# Nanobody variants against a DUF296 domain-containing protein

The target is a DUF296 domain-containing protein from Bacteria candidate phyla.

Target sequence: MLKARSGNYLVVRFQDGEALPQGLLELGIRAGAILGGVGMLRDLVLAYWNGEEYVRAPVEEPVELISFQGNFGEREGEIVAHVHAAVAKEGGAALGGHLVEATVHNTAEVIILELPGISMERRPEPSGLAGLYPKETG

Starting nanobody: EVQLVESGGGLVQAGGSLRLSCAASGSTISGKLAGWYRQAPGKQRVVVASILSDDFARYSNSVKGRFTISRDNAKNTVYLQMNSLKPEDTAVYYCWLNDDIDVYYWGQGTQVTVSS

Backbone model:
């Protein structure tokens, strides 16, 4: 990956064959926002919460990445990246969901805002999901 | 506590075969996405293969047709059969498990070295 930083802004270019969300987790960001991303993905797995579990759905072809948004936080001291993507197939049909896994196809270009004054803790909730509990860090 | 224990790495001549194993404990692999990444010296970690079910496995283009990922839910184990090995397959191979949707566990890695 290629990176450039200005203040709390980070621009990341992920190169062909890099893994997501693995590449995001390797950035070491414990609190932050993914402002957007563009590029292409292959071997994409999306997920949908059906009220009891996440149902994972593969996307078989390479796709255009048209929306890439989320946040960084912590769950029991481990960094997590909560990311949703919208993608487009050849011909323009779009689909989206929770990003589980993807391989970067050609490029993925992402803009991130780090939030060092905010704790982004994830906690289990009665729904079975991990909810975000933001708090000022002093 | 989820743990992944990798085995089966080693030194092999080009054209040879290895079978990697990844035994999971503390979580079941059934219904979850698992796979292998590899990292060559001085390079970034890249996708090798992933599996969700016996009918859903994916491979990077560089290993397709040579490597086979599989799982045994009764043994809670993921496998990577690596055939027709090439020097460019030399890397540390990491097993991973997507245990919860945003939670990934990795093994310690196992070295695979392919001599020409």
């Amino acid at each position: 990956m290629l990176k450039a930083r200005s203040g709390n802004y980070l621009v990341v270019r992920f190169q062909d064959g890099e893994a997501l969300p693995q590449g995001l987790l390797e950035l070491g960001i414990r609190a932050g926002a993914i402002l957007g991303g563009v590029g292409m993905l292959r071997d994409l797995v999306l997920a949908y919460w059906n009220g009891e579990e996440y149902v994972r759905a593969p996307v078989e072809e390479p796709v255009e990445l048209i929306s890439f948004q989320g946040n960084f936080g912590e769950r029991e001291g481990e960094i997590v990246a909560h990311v949703h993507a919208a993608v487009a197939k050849e011909g323009g049909a779009a689909l989206g969901g929770h990003l589980v896994e993807a391989t970067v196809h050609n490029t993925a270009e992402v803009i991130i805002l780090e939030l060092p004054g905010i704790s982004m803790e994830r906690r289990p909730e009665p729904s079975g999901l991990a909810g975000l509990y933001p708090k000022e860090t002093g | 506590e989820v743990q992944l224990v990798e085995s089966g790495g080693g030194l092999v001549q080009a054209g040879g075969s290895l079978r990697l194993s990844c035994a999971a404990s503390g979580s079941t692999i059934s219904g979850k996405l698992a796979g292998w990444y590899r990292q060559a010296p001085g390079k970034q970690r890249v996708v090798v293969a992933s599996i969700l079910s016996d009918d859903f496995a994916r491979y990077s283009n560089s290993v397709k047709g040579r490597f086979t990922i599989s799982r045994d839910n009764a043994k809670n184990t993921v496998y990577l059969q690596m055939n027709s090995l090439k020097p460019e397959d030399t890397a540390v191979y990491y097993c991973w498990l997507n245990d919860d949707i945003d939670v990934y566990y990795w093994g310690q890695g196992t070295q695979v070295t392919v001599s020409s």

Every structure and every binding outcome below is computed rather than measured, and any of them could be wrong.

1. Is the V103I variant predicted to bind the target more strongly? V103 sits in CDR3 of the nanobody, and in the reference, here the starting nanobody, it packs against the target's R75. The mutation keeps the side chain greasy and adds one carbon. No, predicted binding appears comparable, and the reference stays as it is. I103 still rests on R75 and also reaches the target's V80, while the binder's I101 loses its contact with the target's A47. The likely reason is that so small a change in size, with no change in polarity, has little to alter.

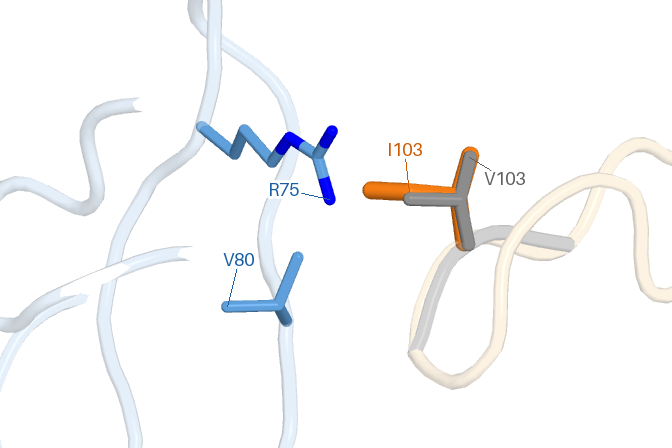
Close-up of V103I, with the old side chain in gray, the new one in orange and the target's R75 and V80 in blue. In every panel, a dashed line is a polar contact in that particular model; the text follows the consensus of the predictions, so the two can differ.

2. What does I101A/V103Y do to the binding strength of this binder? Both positions are in CDR3. I101 packs against the target's A47, Y54, H98 and V100, and V103 against its R75. Predicted binding strength is essentially unaffected, so the reference stays. A101 keeps Y54 and H98 but gives up A47 and V100, while Y103 still covers R75. In the framework, the binder's Q44 trades its contacts with the target's M1 and E18 for one with E26. Perhaps the larger tyrosine makes up for the smaller alanine, but the pair was only tried together.

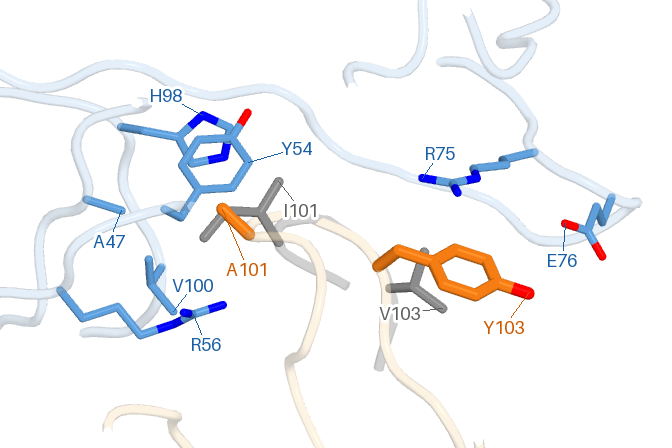
Close-up of I101A/V103Y, with the target's A47, Y54, R56, R75, E76, H98 and V100.

3. Does N98G/I101R improve binding, or is it a liability? The binder's N98, in CDR3, hydrogen-bonds to the target's R56, and I101 fills its greasy spot against A47, Y54, H98 and V100. Glycine removes the first side chain altogether, and arginine puts a long, positively charged one in place of the second. It's a liability by prediction, and a large one, so the reference is kept. The model does not settle on a placement for either new residue, which leaves no new contacts to read. A charge where a greasy side chain sat is a plausible cause, but the two mutations can't be separated.

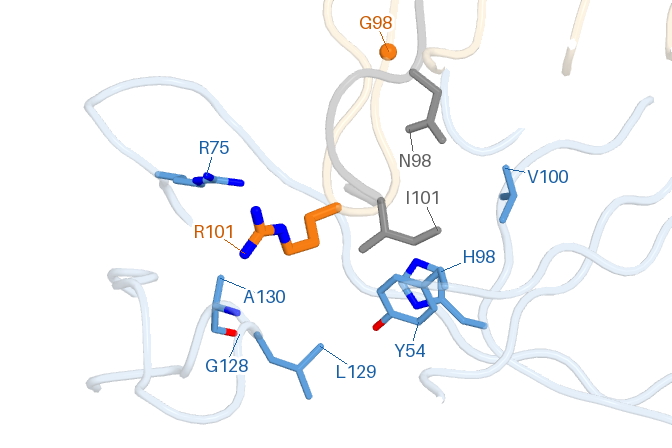
Close-up of I101R/N98G, with the target's Y54, R75, H98, V100, G128, L129 and A130.

4. Is binding to the target preserved, improved, or reduced following I101D? The same CDR3 isoleucine, with its packing against the target's A47, Y54, H98 and V100, is replaced on its own by a short, negatively charged side chain. Predicted binding is reduced, and the reference does not change. The position of D101 is too uncertain to assign it contacts. The likely reason is polarity: aspartate is a poor substitute for a greasy side chain beside nonpolar residues such as A47 and V100.

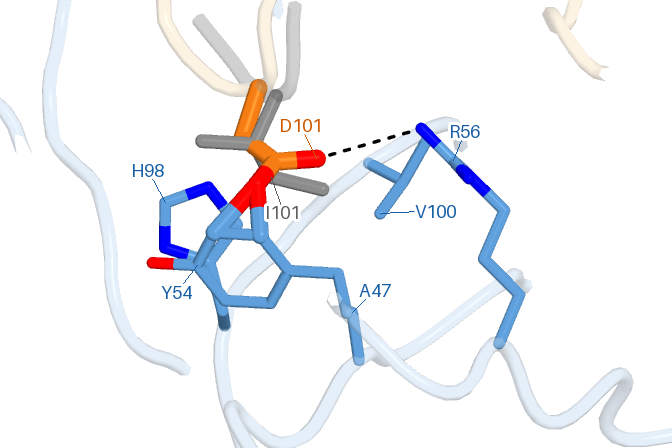
Close-up of I101D, with the target's A47, Y54, R56, H98 and V100.

5. What happens to binding if we go with N98W/V103W? These mutations place two large aromatic rings in CDR3, one where N98 hydrogen-bonds to the target's R56 and one where V103 packs against its R75. Binding is predicted to get much weaker, and the reference stays put. Neither tryptophan is placed reliably. Bulk is the obvious suspect, since both new side chains are far larger than the ones they replace, though nothing here says which of them does the harm.

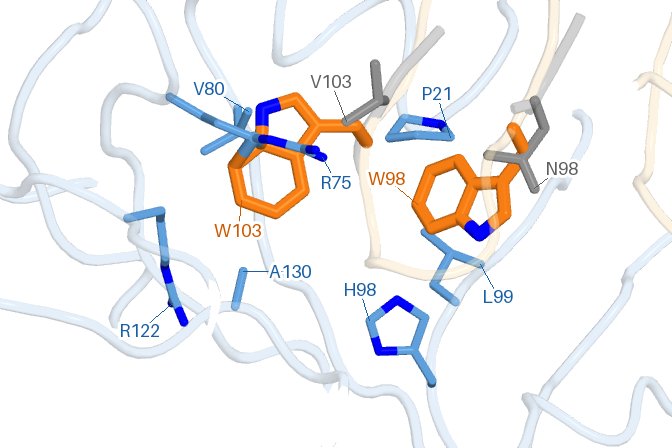
Close-up of N98W/V103W, with the target's P21, R75, V80, H98, L99, R122 and A130.

6. Is the I101Y variant expected to bind the target more strongly? Here the CDR3 isoleucine that touches the target's A47, Y54, H98 and V100 gives way to a larger aromatic side chain carrying a hydroxyl. No, it appears to bind more weakly, according to the prediction, and the reference is retained. The model gives no dependable position for Y101. Tyrosine is both bulkier and more polar than isoleucine, and either property could make it a worse match for this spot.

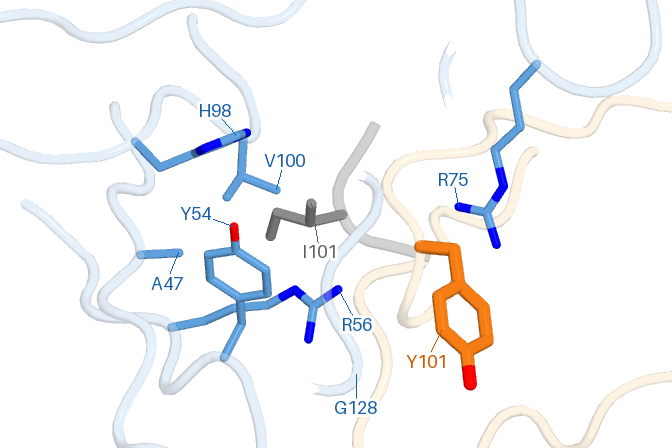
Close-up of I101Y, laid onto the earlier design's pose, with the target's A47, Y54, R56, R75, H98, V100 and G128.

7. What is the impact of I29V on the binding strength of this binder? I29 is in CDR1 and has no steady contact with the target. Valine is equally greasy and one carbon smaller. Predicted binding strength increases by a large margin, and this variant becomes the reference. V29 doesn't touch the target either, but contacts shift elsewhere: the binder's Q44 now packs on the target's Q15, V47 on T103 and Y104 on Q22, while Q44 loses its hydrogen bond to the backbone of M1, R45 its contact with Q22 and S50 its hydrogen bond to E101. That mixed exchange doesn't explain so large a gain.

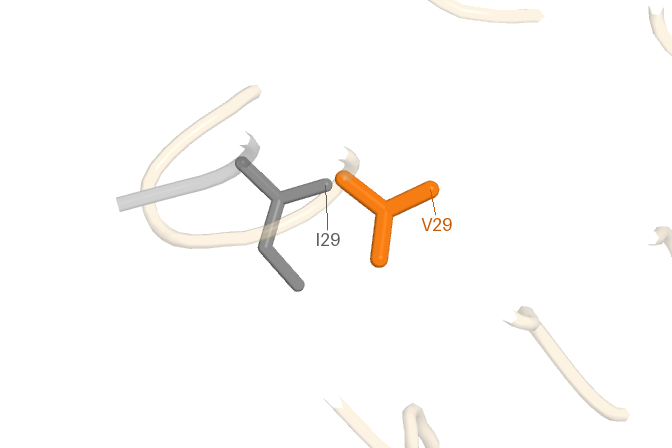
Close-up of I29V in CDR1, where no target residue is close enough to be drawn.

8. Does I101V improve binding, or is it a liability? In the new reference, I101 packs against the target's Y54 and H98, and its backbone hydrogen-bonds to R75. The mutation trims one carbon and leaves the side chain greasy. It's a large liability by prediction, so the reference holds. V101 still packs on Y54 and H98, and only the backbone hydrogen bond disappears. The contacts don't account for a drop of this size, least of all when the even smaller alanine, paired with V103Y, was predicted to be neutral in the starting design.

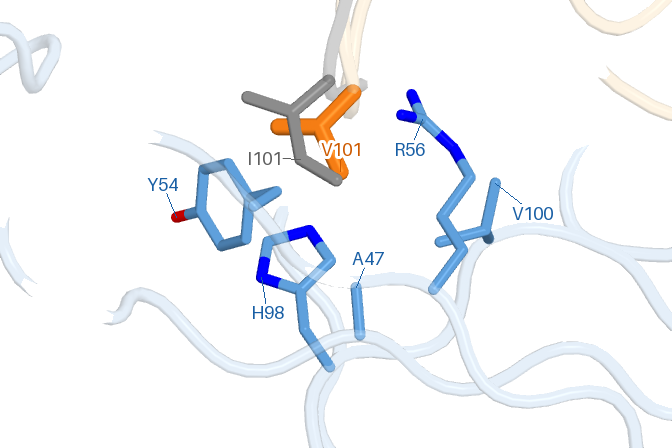
Close-up of I101V, with the target's A47, Y54, R56, H98 and V100.

9. Is binding to the target preserved, improved, or reduced following A34V? A34 is in CDR1 and, like position 29, makes no steady contact with the target. Valine is greasy too, but larger. Predicted binding is sharply reduced, and the reference remains. V34 has no trustworthy placement, and since the original alanine wasn't touching the target, contacts can't explain the loss. The extra bulk may disturb the nanobody itself, but that is only a guess.

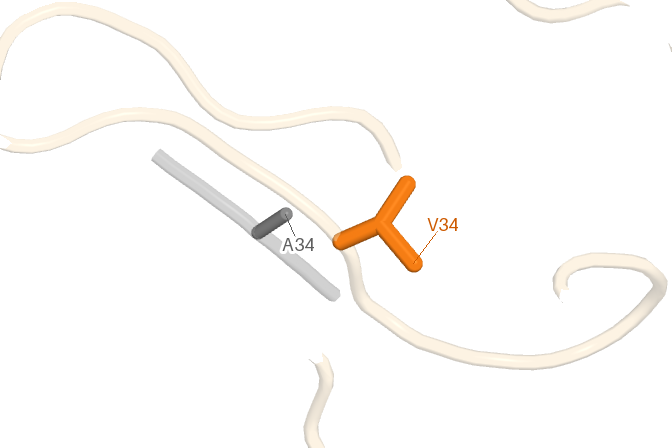
Close-up of A34V in CDR1, where no target residue is close enough to be drawn.

10. What happens to binding if we go with L52F/Y104V? L52, in CDR2, packs on the target's P58. Y104, in CDR3, packs on P21, Q22 and L25, and its side chain hydrogen-bonds to the backbone of V100. Binding is predicted to get much weaker, and the reference is unchanged. Neither new side chain is confidently positioned. Valine has no ring and no hydroxyl, so it cannot replace the tyrosine's hydrogen bond, which may be part of the problem. L52F could contribute as well.

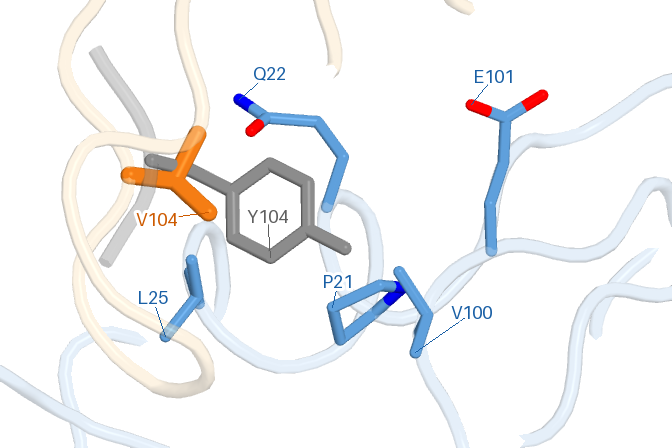
Close-up of Y104V, with the target's P21, Q22, L25, V100 and E101.

11. Is the D102Q variant predicted to bind the target more strongly? D102, in CDR3, hydrogen-bonds to the target's H98. Glutamine can hydrogen-bond too, but it is longer and uncharged. No, it appears to bind far more weakly in the prediction, and the reference stands. Q102 has no well-defined position. The lost negative charge is a reasonable suspect, since hydrogen-bonding ability alone does not seem to be enough.

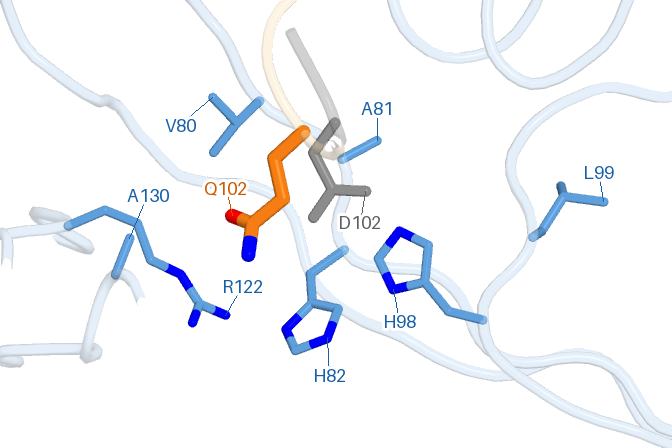
Close-up of D102Q, with the target's V80, A81, H82, H98, L99, R122 and A130.

12. How does L33I/F56T affect the binding strength of this binder? L33, in CDR1, packs on the target's V45 and R56. F56, in CDR2, only grazes E60. The first mutation reshapes a greasy side chain, and the second swaps an aromatic ring for a small polar group. Predicted binding strength increases, and this variant becomes the reference. I33 keeps V45 but not R56, T56 has no steady contact, and the binder's N98 loses its hydrogen bond to R56. With fewer contacts on view, the gain goes unexplained, though F56 had little contact to lose.

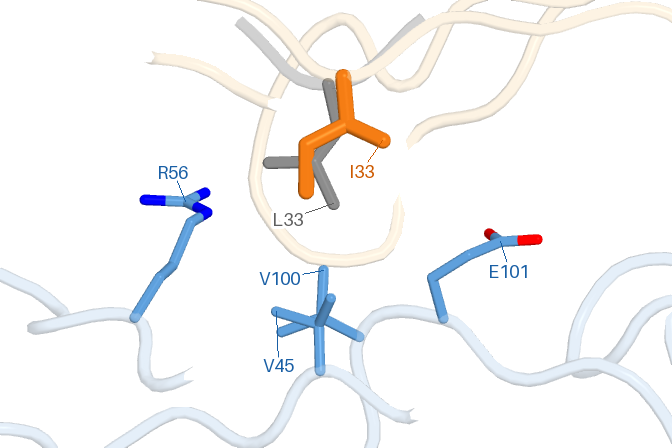
Close-up of L33I, with the target's V45, R56, V100 and E101.

13. Does D102Y improve binding, or is it a liability? The aspartate that hydrogen-bonds to the target's H98 is replaced by a large aromatic side chain. It's a liability by prediction, and the reference is kept. Y102 is well placed and touches more of the target than D102 did, packing on V80, H82, H98 and A130. More contact does not bring stronger predicted binding here, which again fits a role for the negative charge that tyrosine lacks.

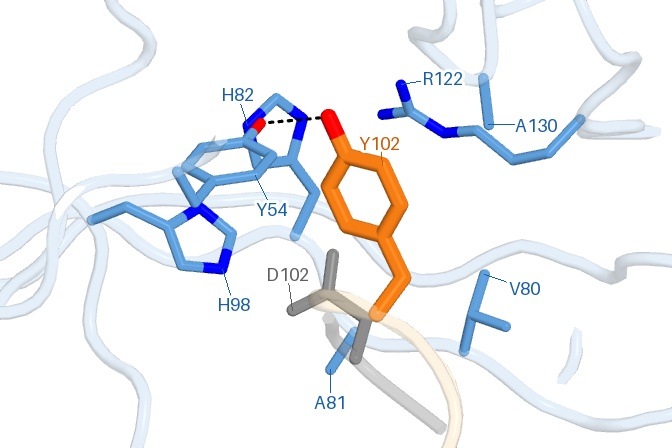
Close-up of D102Y, with the target's Y54, V80, A81, H82, H98, R122 and A130.

14. Is binding to the target preserved, improved, or reduced following I101V/Y104F? I101 packs on the target's Y54 and H98. Y104 packs on P21, Q22 and L25 and hydrogen-bonds to the backbone of V100. Phenylalanine keeps the ring and drops the hydroxyl. Predicted binding is greatly reduced, and the reference stays. Neither residue can be placed with confidence. Losing the hydroxyl removes a hydrogen bond, but I101V alone was already predicted to be very costly, so this pair says little about Y104F.

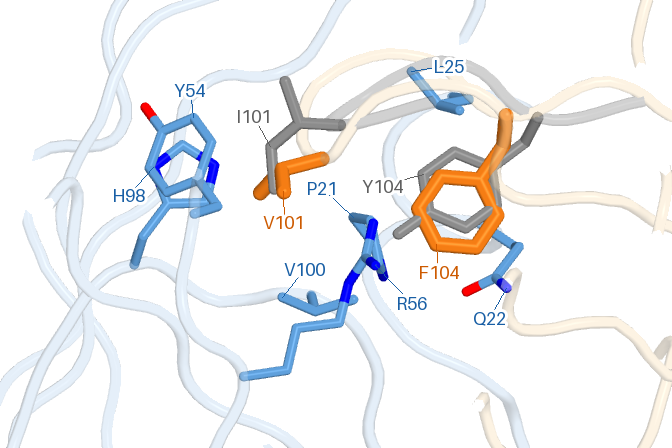
Close-up of Y104F/I101V, with the target's P21, Q22, L25, Y54, R56, H98 and V100.

15. What happens to binding if we go with I101E/D102K? I101 packs on the target's Y54 and H98, and its neighbor D102 hydrogen-bonds to H98. The pair puts a negative charge at the greasy position and a positive one where the negative charge was. Binding is predicted to get much weaker, and the reference carries on. Neither side chain has a reliable position. Both mutations reverse the character of their site, so either or both could be responsible.

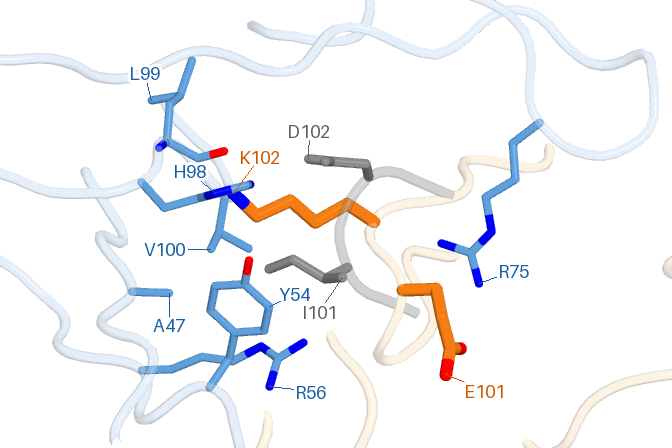
Close-up of D102K/I101E, laid onto the earlier design's pose, with the target's A47, Y54, R56, R75, H98, L99 and V100.

16. Is the D99E/V103I variant predicted to bind the target more strongly? Both positions are in CDR3. D99 has no steady contact with the target, and V103 only brushes R75. Glutamate keeps the charge on a longer side chain, and isoleucine adds a carbon. Yes, it appears to bind more strongly in the prediction, and it becomes the reference. E99 still touches nothing steadily, I103 lightly meets R75 and V80, and the binder's D100 loses its salt bridge with R75. These contacts don't explain the gain. V103I was neutral alone in the starting design, which hints at D99E or the changed background without settling it.

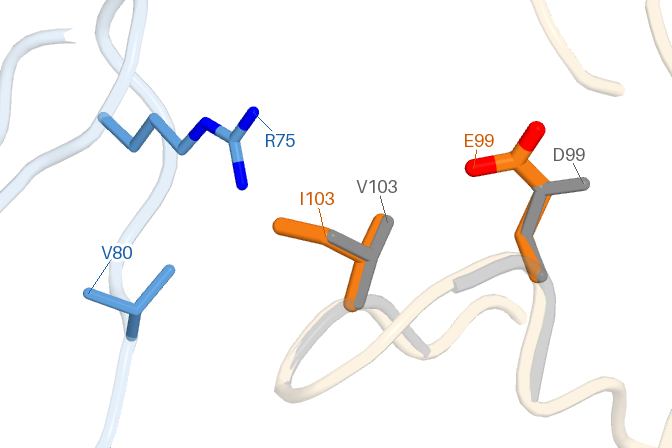
Close-up of V103I/D99E, with the target's R75 and V80.

That last variant is the overall best, carrying I29V, L33I, F56T, D99E and V103I, and it is predicted to bind far more strongly than the starting nanobody.

Final nanobody: EVQLVESGGGLVQAGGSLRLSCAASGSTVSGKIAGWYRQAPGKQRVVVASILSDDTARYSNSVKGRFTISRDNAKNTVYLQMNSLKPEDTAVYYCWLNEDIDIYYWGQGTQVTVSS

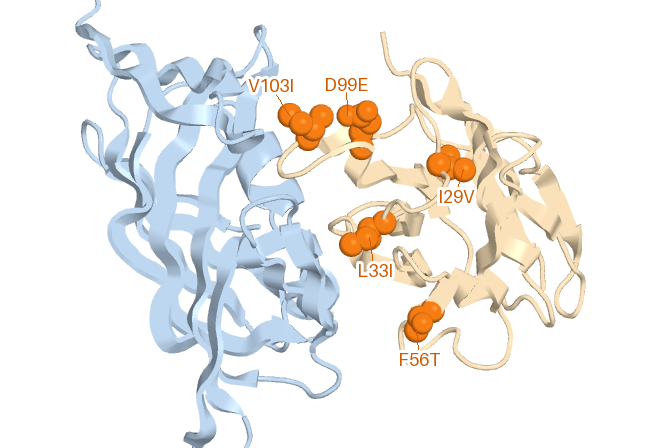
The whole final complex, with the target in pale blue, the binder in pale orange and the side chains that differ from the start as orange spheres.

What does this target want from a binder? The predictions favor a CDR3 that keeps three neighboring features. Position 101 wants isoleucine against the target's Y54 and H98: aspartate, tyrosine and valine each lowered predicted binding alone, and only alanine, paired with V103Y, came out neutral. Position 102 wants aspartate beside H98, since glutamine and tyrosine both did worse alone. Position 104 probably wants tyrosine, which packs on P21, Q22 and L25 and hydrogen-bonds to the backbone of V100, though it was only ever changed alongside another residue.

Around that core, L52 packs on P58 and I33 on V45, both greasy matches. R58 forms a salt bridge with E60 and hydrogen bonds to the target's backbone, and the framework's R45 pairs with E26. Neither arginine was varied, so their importance is inferred from the modelled contacts alone. Position 103 tolerates isoleucine, while tryptophan there was tried only with N98W and fared badly.

The predictions advise against charge or extra bulk at 101, against giving up the negative charge at 102, and against enlarging A34. They also caution against judging a mutation by its contacts alone: I29V helped greatly without touching the target, and D102Y gained contacts yet was predicted to bind less well.